Scientist: The site on LYR motif-containing protein 5, from Endopterygota, is a hydrophobic surface bordered by charged side chains. A binder has to cover it without burying those charges unpaired.

The target is: MAQPHRKAVLNLYKTLLYMGRDWPQGYDLFRKRLHKVFSKNSEESDPNKVLTMIKHGDFVVKEIEALYKLKKYRTIKRRYYDDN

The starting minibinder, 93 residues long, is: SKEEVEEILEDVEKLLDNLKKAFGLDPKMVEEVKEIIREVFKKVAESKDPKKEFEKLSEELEEKLDKVGEKYGMESLLMFLQLYIFIFFRFLN

Predicted structure:
């Protein structure tokens, strides 16, 4: 039961780690909190609780992806042609 | 800026409403989380340097959200919410 979810847990971790990249001021704190979530999961033996964690993480990742695109667009638009 | 902080707060509250709907979250938990986030973001928005103020308040935010997560059995969800908030503050000027 736990093995079927191991790949999904690792993919979620990798995805979130990638999303926090290129943020020098807050990235260490971000990584510390990310590690805490997944360290707690490695101690969890109930596959239903692991699946619930994956579902929560996947939903939040999708929201971050949408937001990341929107906030990147808003930042570029506000700073109009700073990137010329 | 104060406007950007308020925009982030609105986006985080929308996320919480979406999570409540998607996962059938306890309304009491959602309101407790919103109250914690509003309190922190008010201090951040009123500060002269919102990004630094958020960095200072981030441990308090973590502790308060972790306690709510323990209370309602939603530890991982609220830890993911924290990550979402951190990513928002990445874009703050």
């Amino acid at each position: 039961m736990a093995q079927p979810h191991r790949k999904a847990v690792l993919n979620l971790y990798k995805t979130l780690l990638y999303m926090g990249r290129d943020w020098p001021q807050g990235y260490d704190l971000f990584r510390k909190r990310l590690h805490k979530v997944f360290s707690k999961n490695s101690e969890e033996s109930d596959p239903n609780k692991v699946l619930t964690m994956i579902k929560h993480g996947d939903f939040v990742v999708k929201e971050i992806e949408a937001l990341y695109k929107l906030k990147k667009y808003r930042t570029i638009k506000r700073r109009y042609y700073d990137d010329n | 800026s104060k406007e950007e902080v308020e925009e982030i707060l609105e986006d985080v509250e929308k996320l919480l409403d979406n999570l409540k709907k998607a996962f059938g979250l306890d309304p009491k938990m959602v309101e407790e989380v919103k109250e914690i986030i509003r309190e922190v973001f008010k201090k951040v928005a009123e500060s002269k340097d919102p990004k630094k103020e958020f960095e200072k308040l981030s441990e308090e935010l973590e502790e308060k959200l972790d306690k709510v997560g323990e209370k309602y059995g939603m530890e991982s969800l609220l830890m993911f919410l924290q990550l979402y908030i951190f990513i928002f503050f990445r874009f703050l000027n």

Colleague: All binding effects here, like the structures, come from a model's predictions and not from an assay. The binder's fourth helix lies along the hydrophobic surface, flanked by its first and third. Each trial makes substitutions in the template, meaning the best binder so far, and is compared with it.

Scientist: In the third helix, binder E62 rests against target R33 and forms salt bridges with R33 and K36. What does E62D do?

Colleague: Predicted binding is essentially unchanged, so the template stays. The shorter aspartate keeps only the bridge to R33, which suggests the other contacts add little.

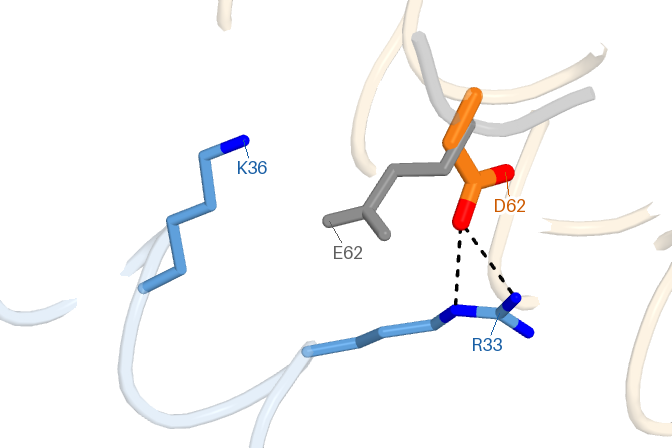
E62D beside target R33 and K36, with the old side chain gray, the new one orange and target residues blue. The close-ups each come from a single predicted structure, whose polar contacts are dashed; some don't hold up in repeat predictions, and the text doesn't count them.

Scientist: Binder F23, in the first helix, touches target K55, H56 and F59, while Y84, in the fourth, covers target V60, E63, I64 and L67. What about F23Y/Y84L?

Colleague: The pair is expected to hurt and is dropped. Y23 gains a hydrogen bond to the target's K55 backbone, but L84 reaches only V60 and I64. Reduced coverage may be the cost, though either substitution could be responsible.

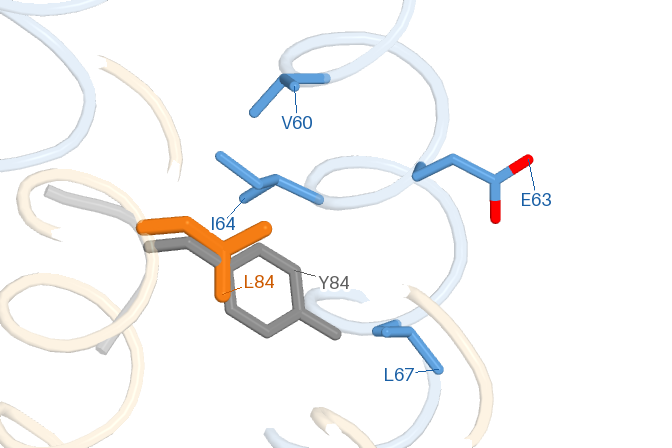
Y84L with target V60, E63, I64 and L67.

Scientist: And L77S, where the fourth helix meets target H56?

Colleague: It is predicted to bind far more weakly, so leucine stays. The variant cannot be placed reliably on the target. A small polar serine may remove hydrophobic support for this end of the helix, but that is conjecture.

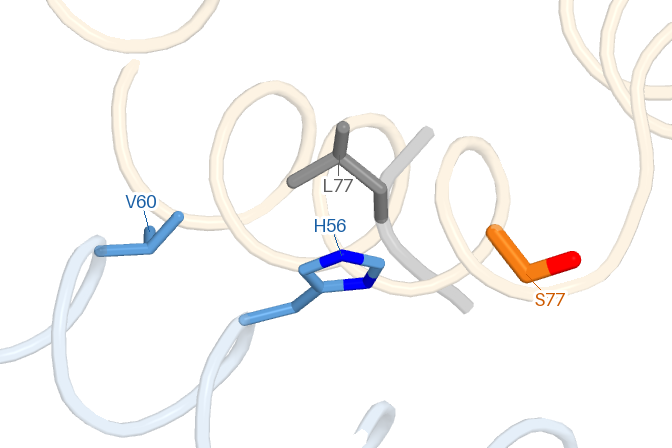
L77S laid onto the template's pose, near target H56 and V60.

Scientist: Along that helix, binder L83 contacts target F30, R33 and L34, and Y84 has its patch from V60 to L67. How does L83M/Y84W fare?

Colleague: It is computed to be about neutral and is not kept. Methionine meets the same partners, and tryptophan retains target V60, I64 and L67. Both appear to preserve the hydrophobic coverage.

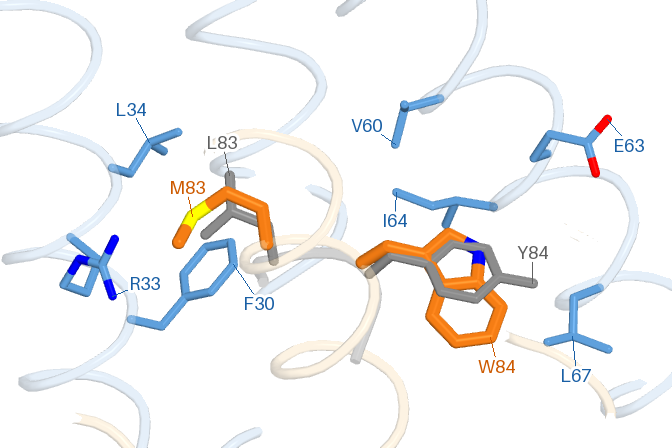
L83M/Y84W among target F30, R33, L34, V60, E63, I64 and L67.

Scientist: Binder M79, also in the fourth helix, touches only target V37. What happens with M79F?

Colleague: This is predicted to bind more tightly and becomes the template. The ring reaches target F30, R33 and L34 as well as V37. The pose shifts, bringing binder L83 against target W23 and I64, while the binder's salt bridges to K36 and from D11 to R74 disappear. Broader nonpolar contact probably outweighs those losses.

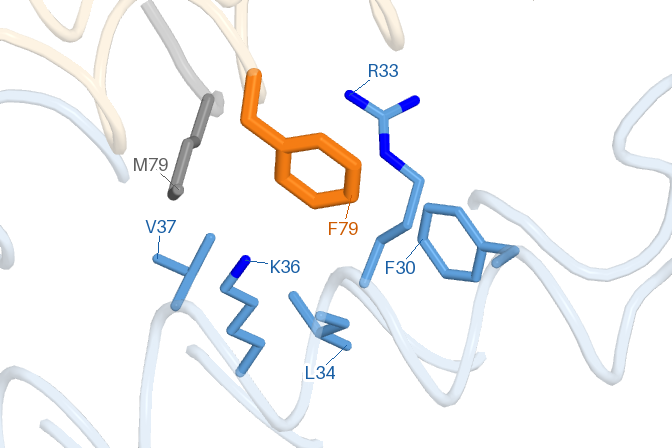
M79F with target F30, R33, L34, K36 and V37.

Scientist: Now binder E59, in the third helix, touches target Q25, and E62 pairs with target R33. F91, late in the fourth, lies against target L67, Y68 and K71, with a backbone hydrogen bond to K71. What of E59K/E62Q/F91I?

Colleague: No real change in binding is expected, and the template stands. K59 still touches Q25, Q62 hydrogen-bonds to R33 and meets target W23, and I91 keeps the same neighbors without the hydrogen bond. These look like roughly even exchanges.

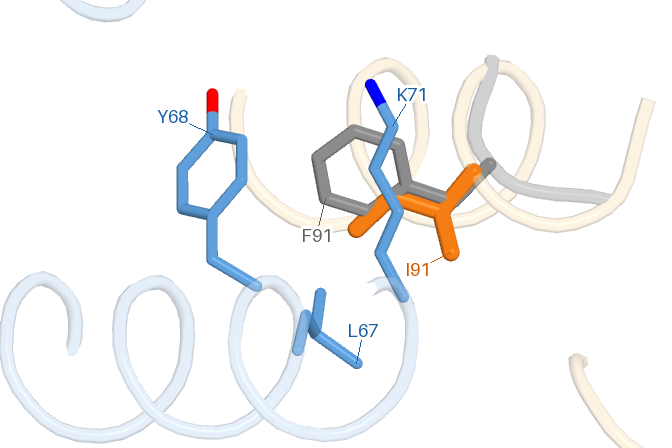
F91I, from E59K/E62Q/F91I, with target L67, Y68 and K71.

Scientist: And F91I alone, replacing the ring beside target L67, Y68 and K71?

Colleague: Predicted binding again stays level, so it is not adopted. Isoleucine touches those same residues, and binder I87 gains contact with Y68. An aromatic ring seems unnecessary here.

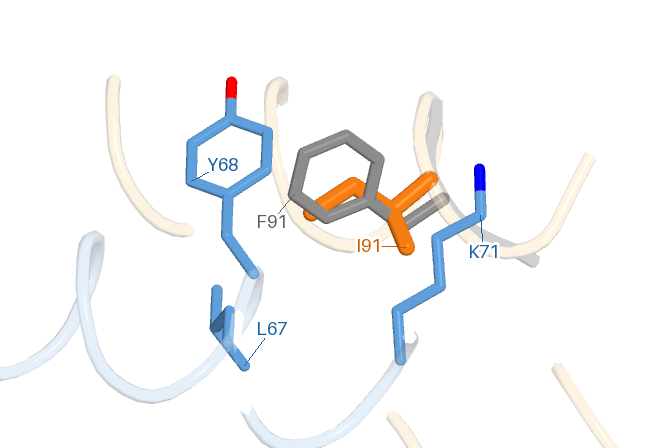
F91I alone, with target L67, Y68 and K71.

Scientist: Binder Q82, in the fourth helix, hydrogen-bonds to target R33. What does Q82A do?

Colleague: It is computed to make little difference, and glutamine stays. Alanine loses the bond and only grazes target W23, while binder F79 gains contact with W23, which may compensate.

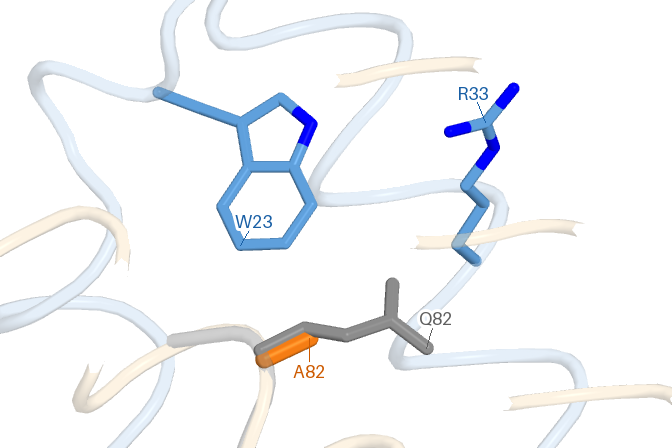
Q82A near target W23 and R33.

Scientist: Nearby, binder F80 sits among target L16, F38, M53, H56, G57 and V60. How about F80I?

Colleague: That is predicted to destabilize the complex and is discarded. Isoleucine reaches only L16 and V60, so the smaller, branched side chain probably leaves the pocket underfilled.

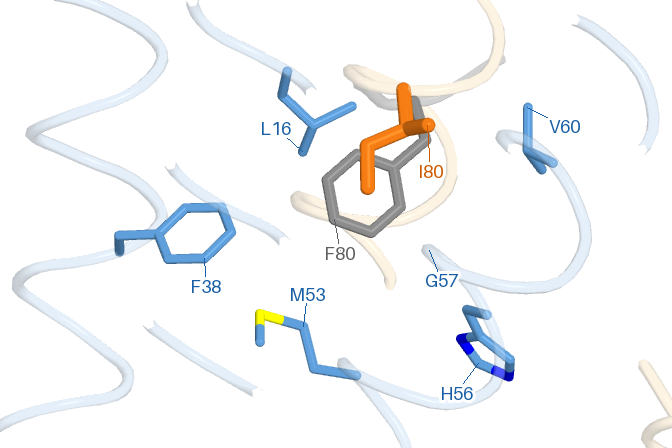
F80I among target L16, F38, M53, H56, G57 and V60.

Scientist: With binder E62 bridging to target R33, and Y84 against target E63, I64 and L67, what follows from E62I/Y84N?

Colleague: It is predicted to bind worse, so neither is kept. I62 meets target W23 and Q25 in place of R33, and N84 touches only I64. Losing a polar partner for the arginine, shrinking the hydrophobic cover, or both could explain it.

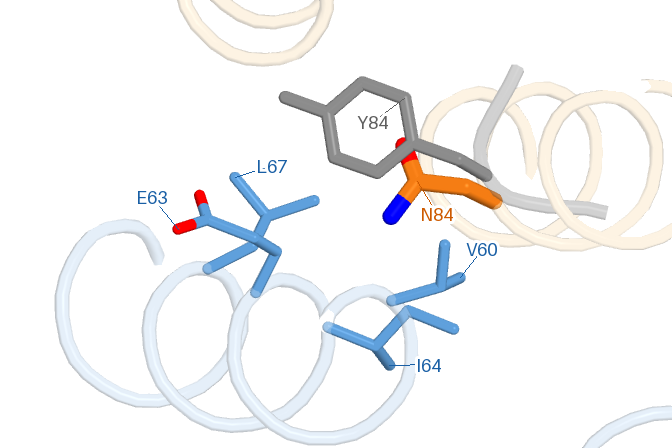
Y84N with target V60, E63, I64 and L67.

Scientist: Binder E4, in the first helix, now has no persistent target contact. E62 still pairs with target R33, and F91 lies by target L67, Y68 and K71. What about E4K/E62Q/F91I?

Colleague: The combination is expected to help and becomes the template. K4 finds no lasting partner, Q62 touches target W23 and hydrogen-bonds to Q25 and R33, and I91 keeps its neighbors. Binder R90 also gains a hydrogen bond to target Y68. The added polar bonds may contribute, but no substitution can take sole credit, since E62Q/F91I alongside E59K is computed to be neutral.

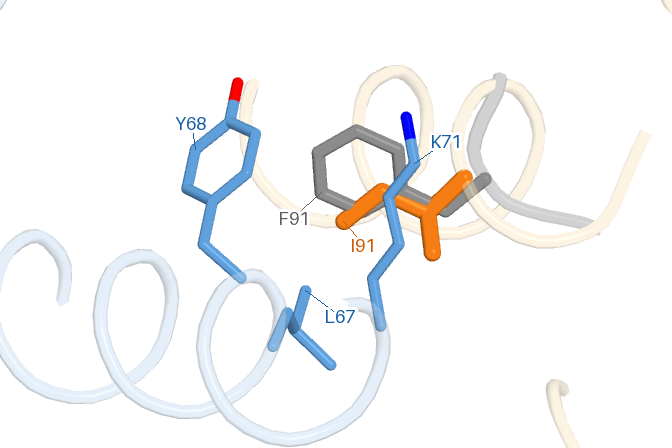
F91I, from E4K/E62Q/F91I, with target L67, Y68 and K71.

Scientist: Binder Q82 still hydrogen-bonds to target R33. What does Q82A do on this template?

Colleague: Here it is predicted to bind far worse and is rejected. Alanine again just brushes target W23, and the bond from binder R90 to target Y68 goes too. Perhaps R33 depends more on Q82 once binder position 62 is uncharged, though the contacts hardly explain so large an effect. A substitution tolerated on one template can be costly on another.

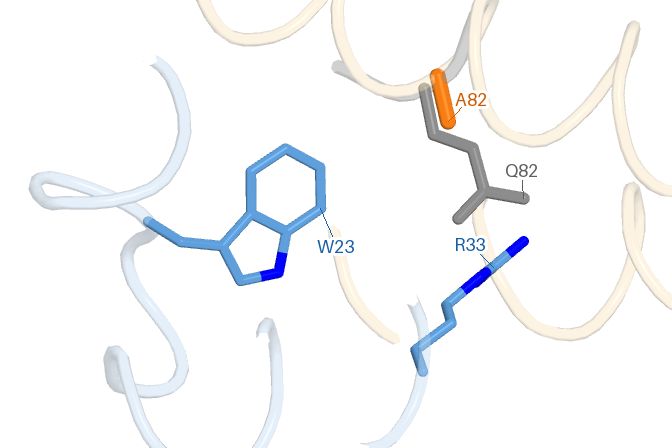
Q82A in the Q62-containing template, near target W23 and R33.

Scientist: Binder L15, in the first helix, leans on target F59 and E63, and Q82 has its bond to target R33. And L15N/Q82W?

Colleague: This is computed to be strongly unfavorable, leaving the template as it is. N15 hydrogen-bonds to E63 but leaves F59, and W82 trades the R33 bond for contact with target W23, which binder Q62 and F79 no longer touch. Uncovering F59 and disturbing the arrangement around R33 are both plausible causes.

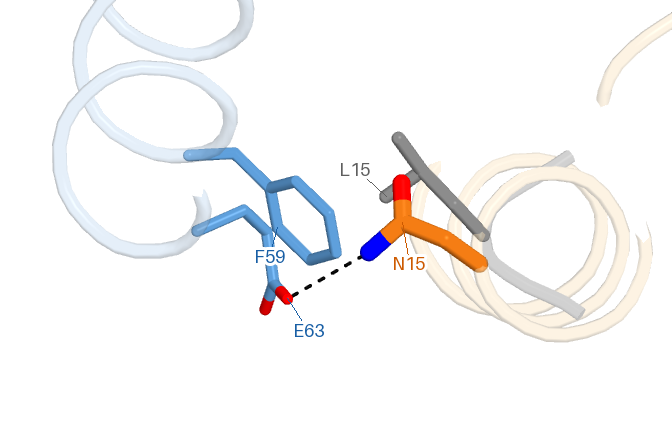
L15N with target F59 and E63.

Scientist: In the fourth helix, binder I87 contacts target M19, I64 and Y68, and F88 touches target L67. What comes of I87K/F88A?

Colleague: It is predicted to stabilize the complex and is carried forward. K87 still lies along M19 and I64, and adds a hydrogen bond to the M19 backbone and a salt bridge with target D22. A88 still touches L67, while binder E7 and D11 regain bridges to target R78 and R74, respectively. Lysine may suit this boundary, with its carbon chain over nonpolar surface and its charged tip paired, but its effect is not separated from that of F88A.

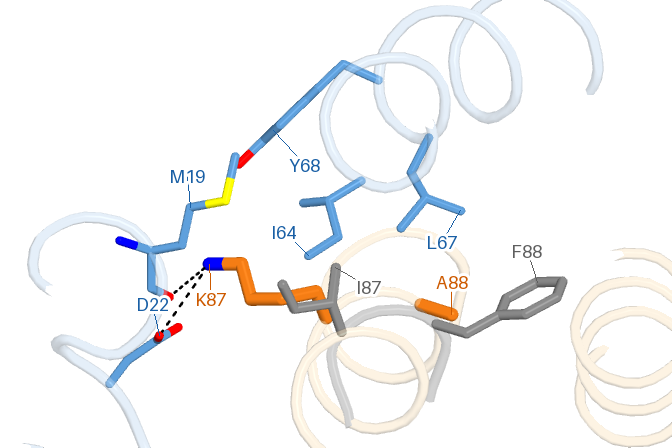
I87K/F88A with target M19, D22, I64, L67 and Y68.

Scientist: Binder L83 now nestles among target M19, W23, F30 and I64. Further along, R90 forms a salt bridge with target D22 and hydrogen-bonds to its backbone. What about L83F/R90Y?

Colleague: That variant is predicted to bind more weakly and is set aside. F83 additionally reaches target L16 and G20, whereas Y90 gives up D22 for contact with target P24. The lost charge pair may be to blame, or the larger ring at 83 may crowd its site.

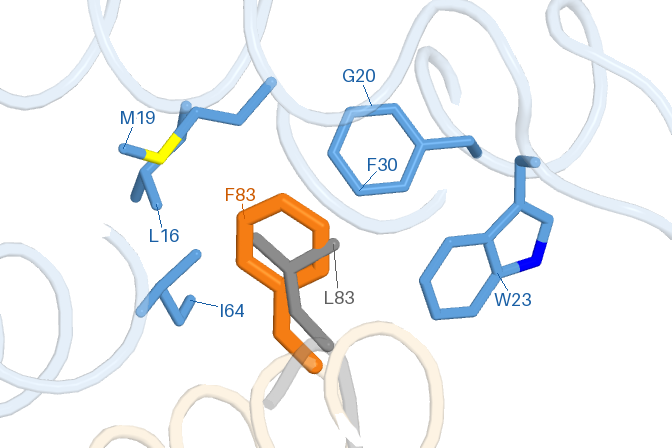
L83F among target L16, M19, G20, W23, F30 and I64.

Scientist: Binder Y84 still covers target E63, I64 and L67. What does Y84L do alone?

Colleague: Binding is expected to stay about the same, so tyrosine remains. Leucine keeps E63 and I64, and binder L15 picks up L67 while leaving target F59. This hints that F23Y contributes to the loss with F23Y/Y84L, although the templates differ.

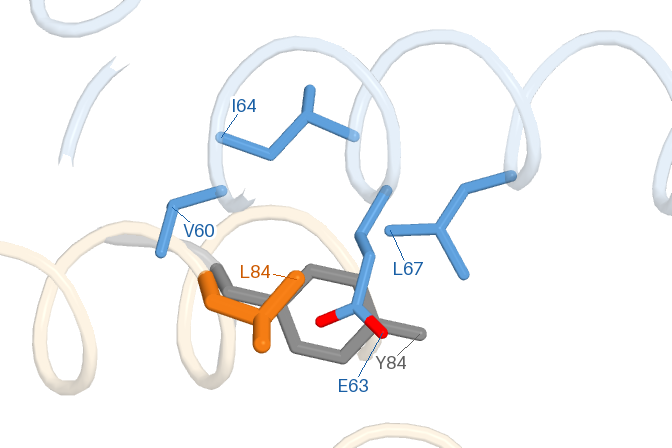
Y84L alone, with target V60, E63, I64 and L67.

Scientist: Which design is best overall?

Colleague: The one carrying E4K/E62Q/M79F/I87K/F88A/F91I. It is predicted to bind far better than the start, and its interface is modelled with confidence.

Its sequence is: SKEKVEEILEDVEKLLDNLKKAFGLDPKMVEEVKEIIREVFKKVAESKDPKKEFEKLSEELQEKLDKVGEKYGMESLLFFLQLYIFKAFRILN

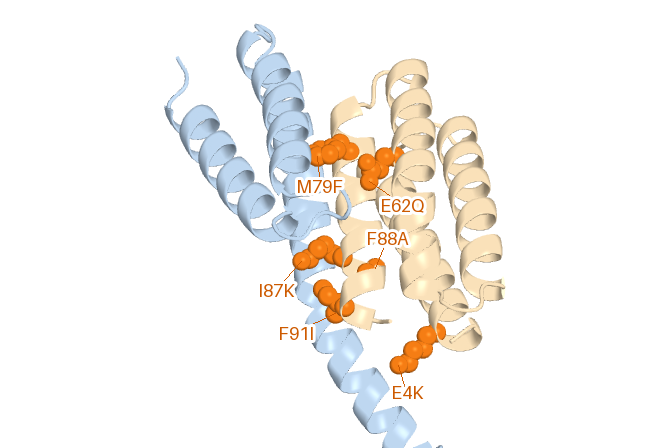
The whole final complex, with the target pale blue, the binder pale orange and side chains that differ from the start as orange spheres.

Scientist: So what does this target want from a binder?

Colleague: The predictions favor a hydrophobic fourth helix, with phenylalanine at 79 against target F30, L34 and V37, phenylalanine at 80 in the pocket by target L16 and F38, and leucine at 77 beside target H56. Binder positions 83, 84 and 91 accept some variety among sizable, largely nonpolar side chains, and 88 can be small when paired with K87.

Around that core, they favor matched polar groups: binder Q62 and Q82 for target R33, and K87 and R90 for target D22. The modelled first helix covers target F59 with L15 and its neighbors, and offers acids to target R74 and R78.

They argue against serine at 77, isoleucine at 80, and removing Q82 from a design that carries Q62. Less certainly, because the substitutions come in pairs, they disfavor asparagine at 15 or 84, and trading the polar partners of target R33 and D22 for hydrophobic bulk.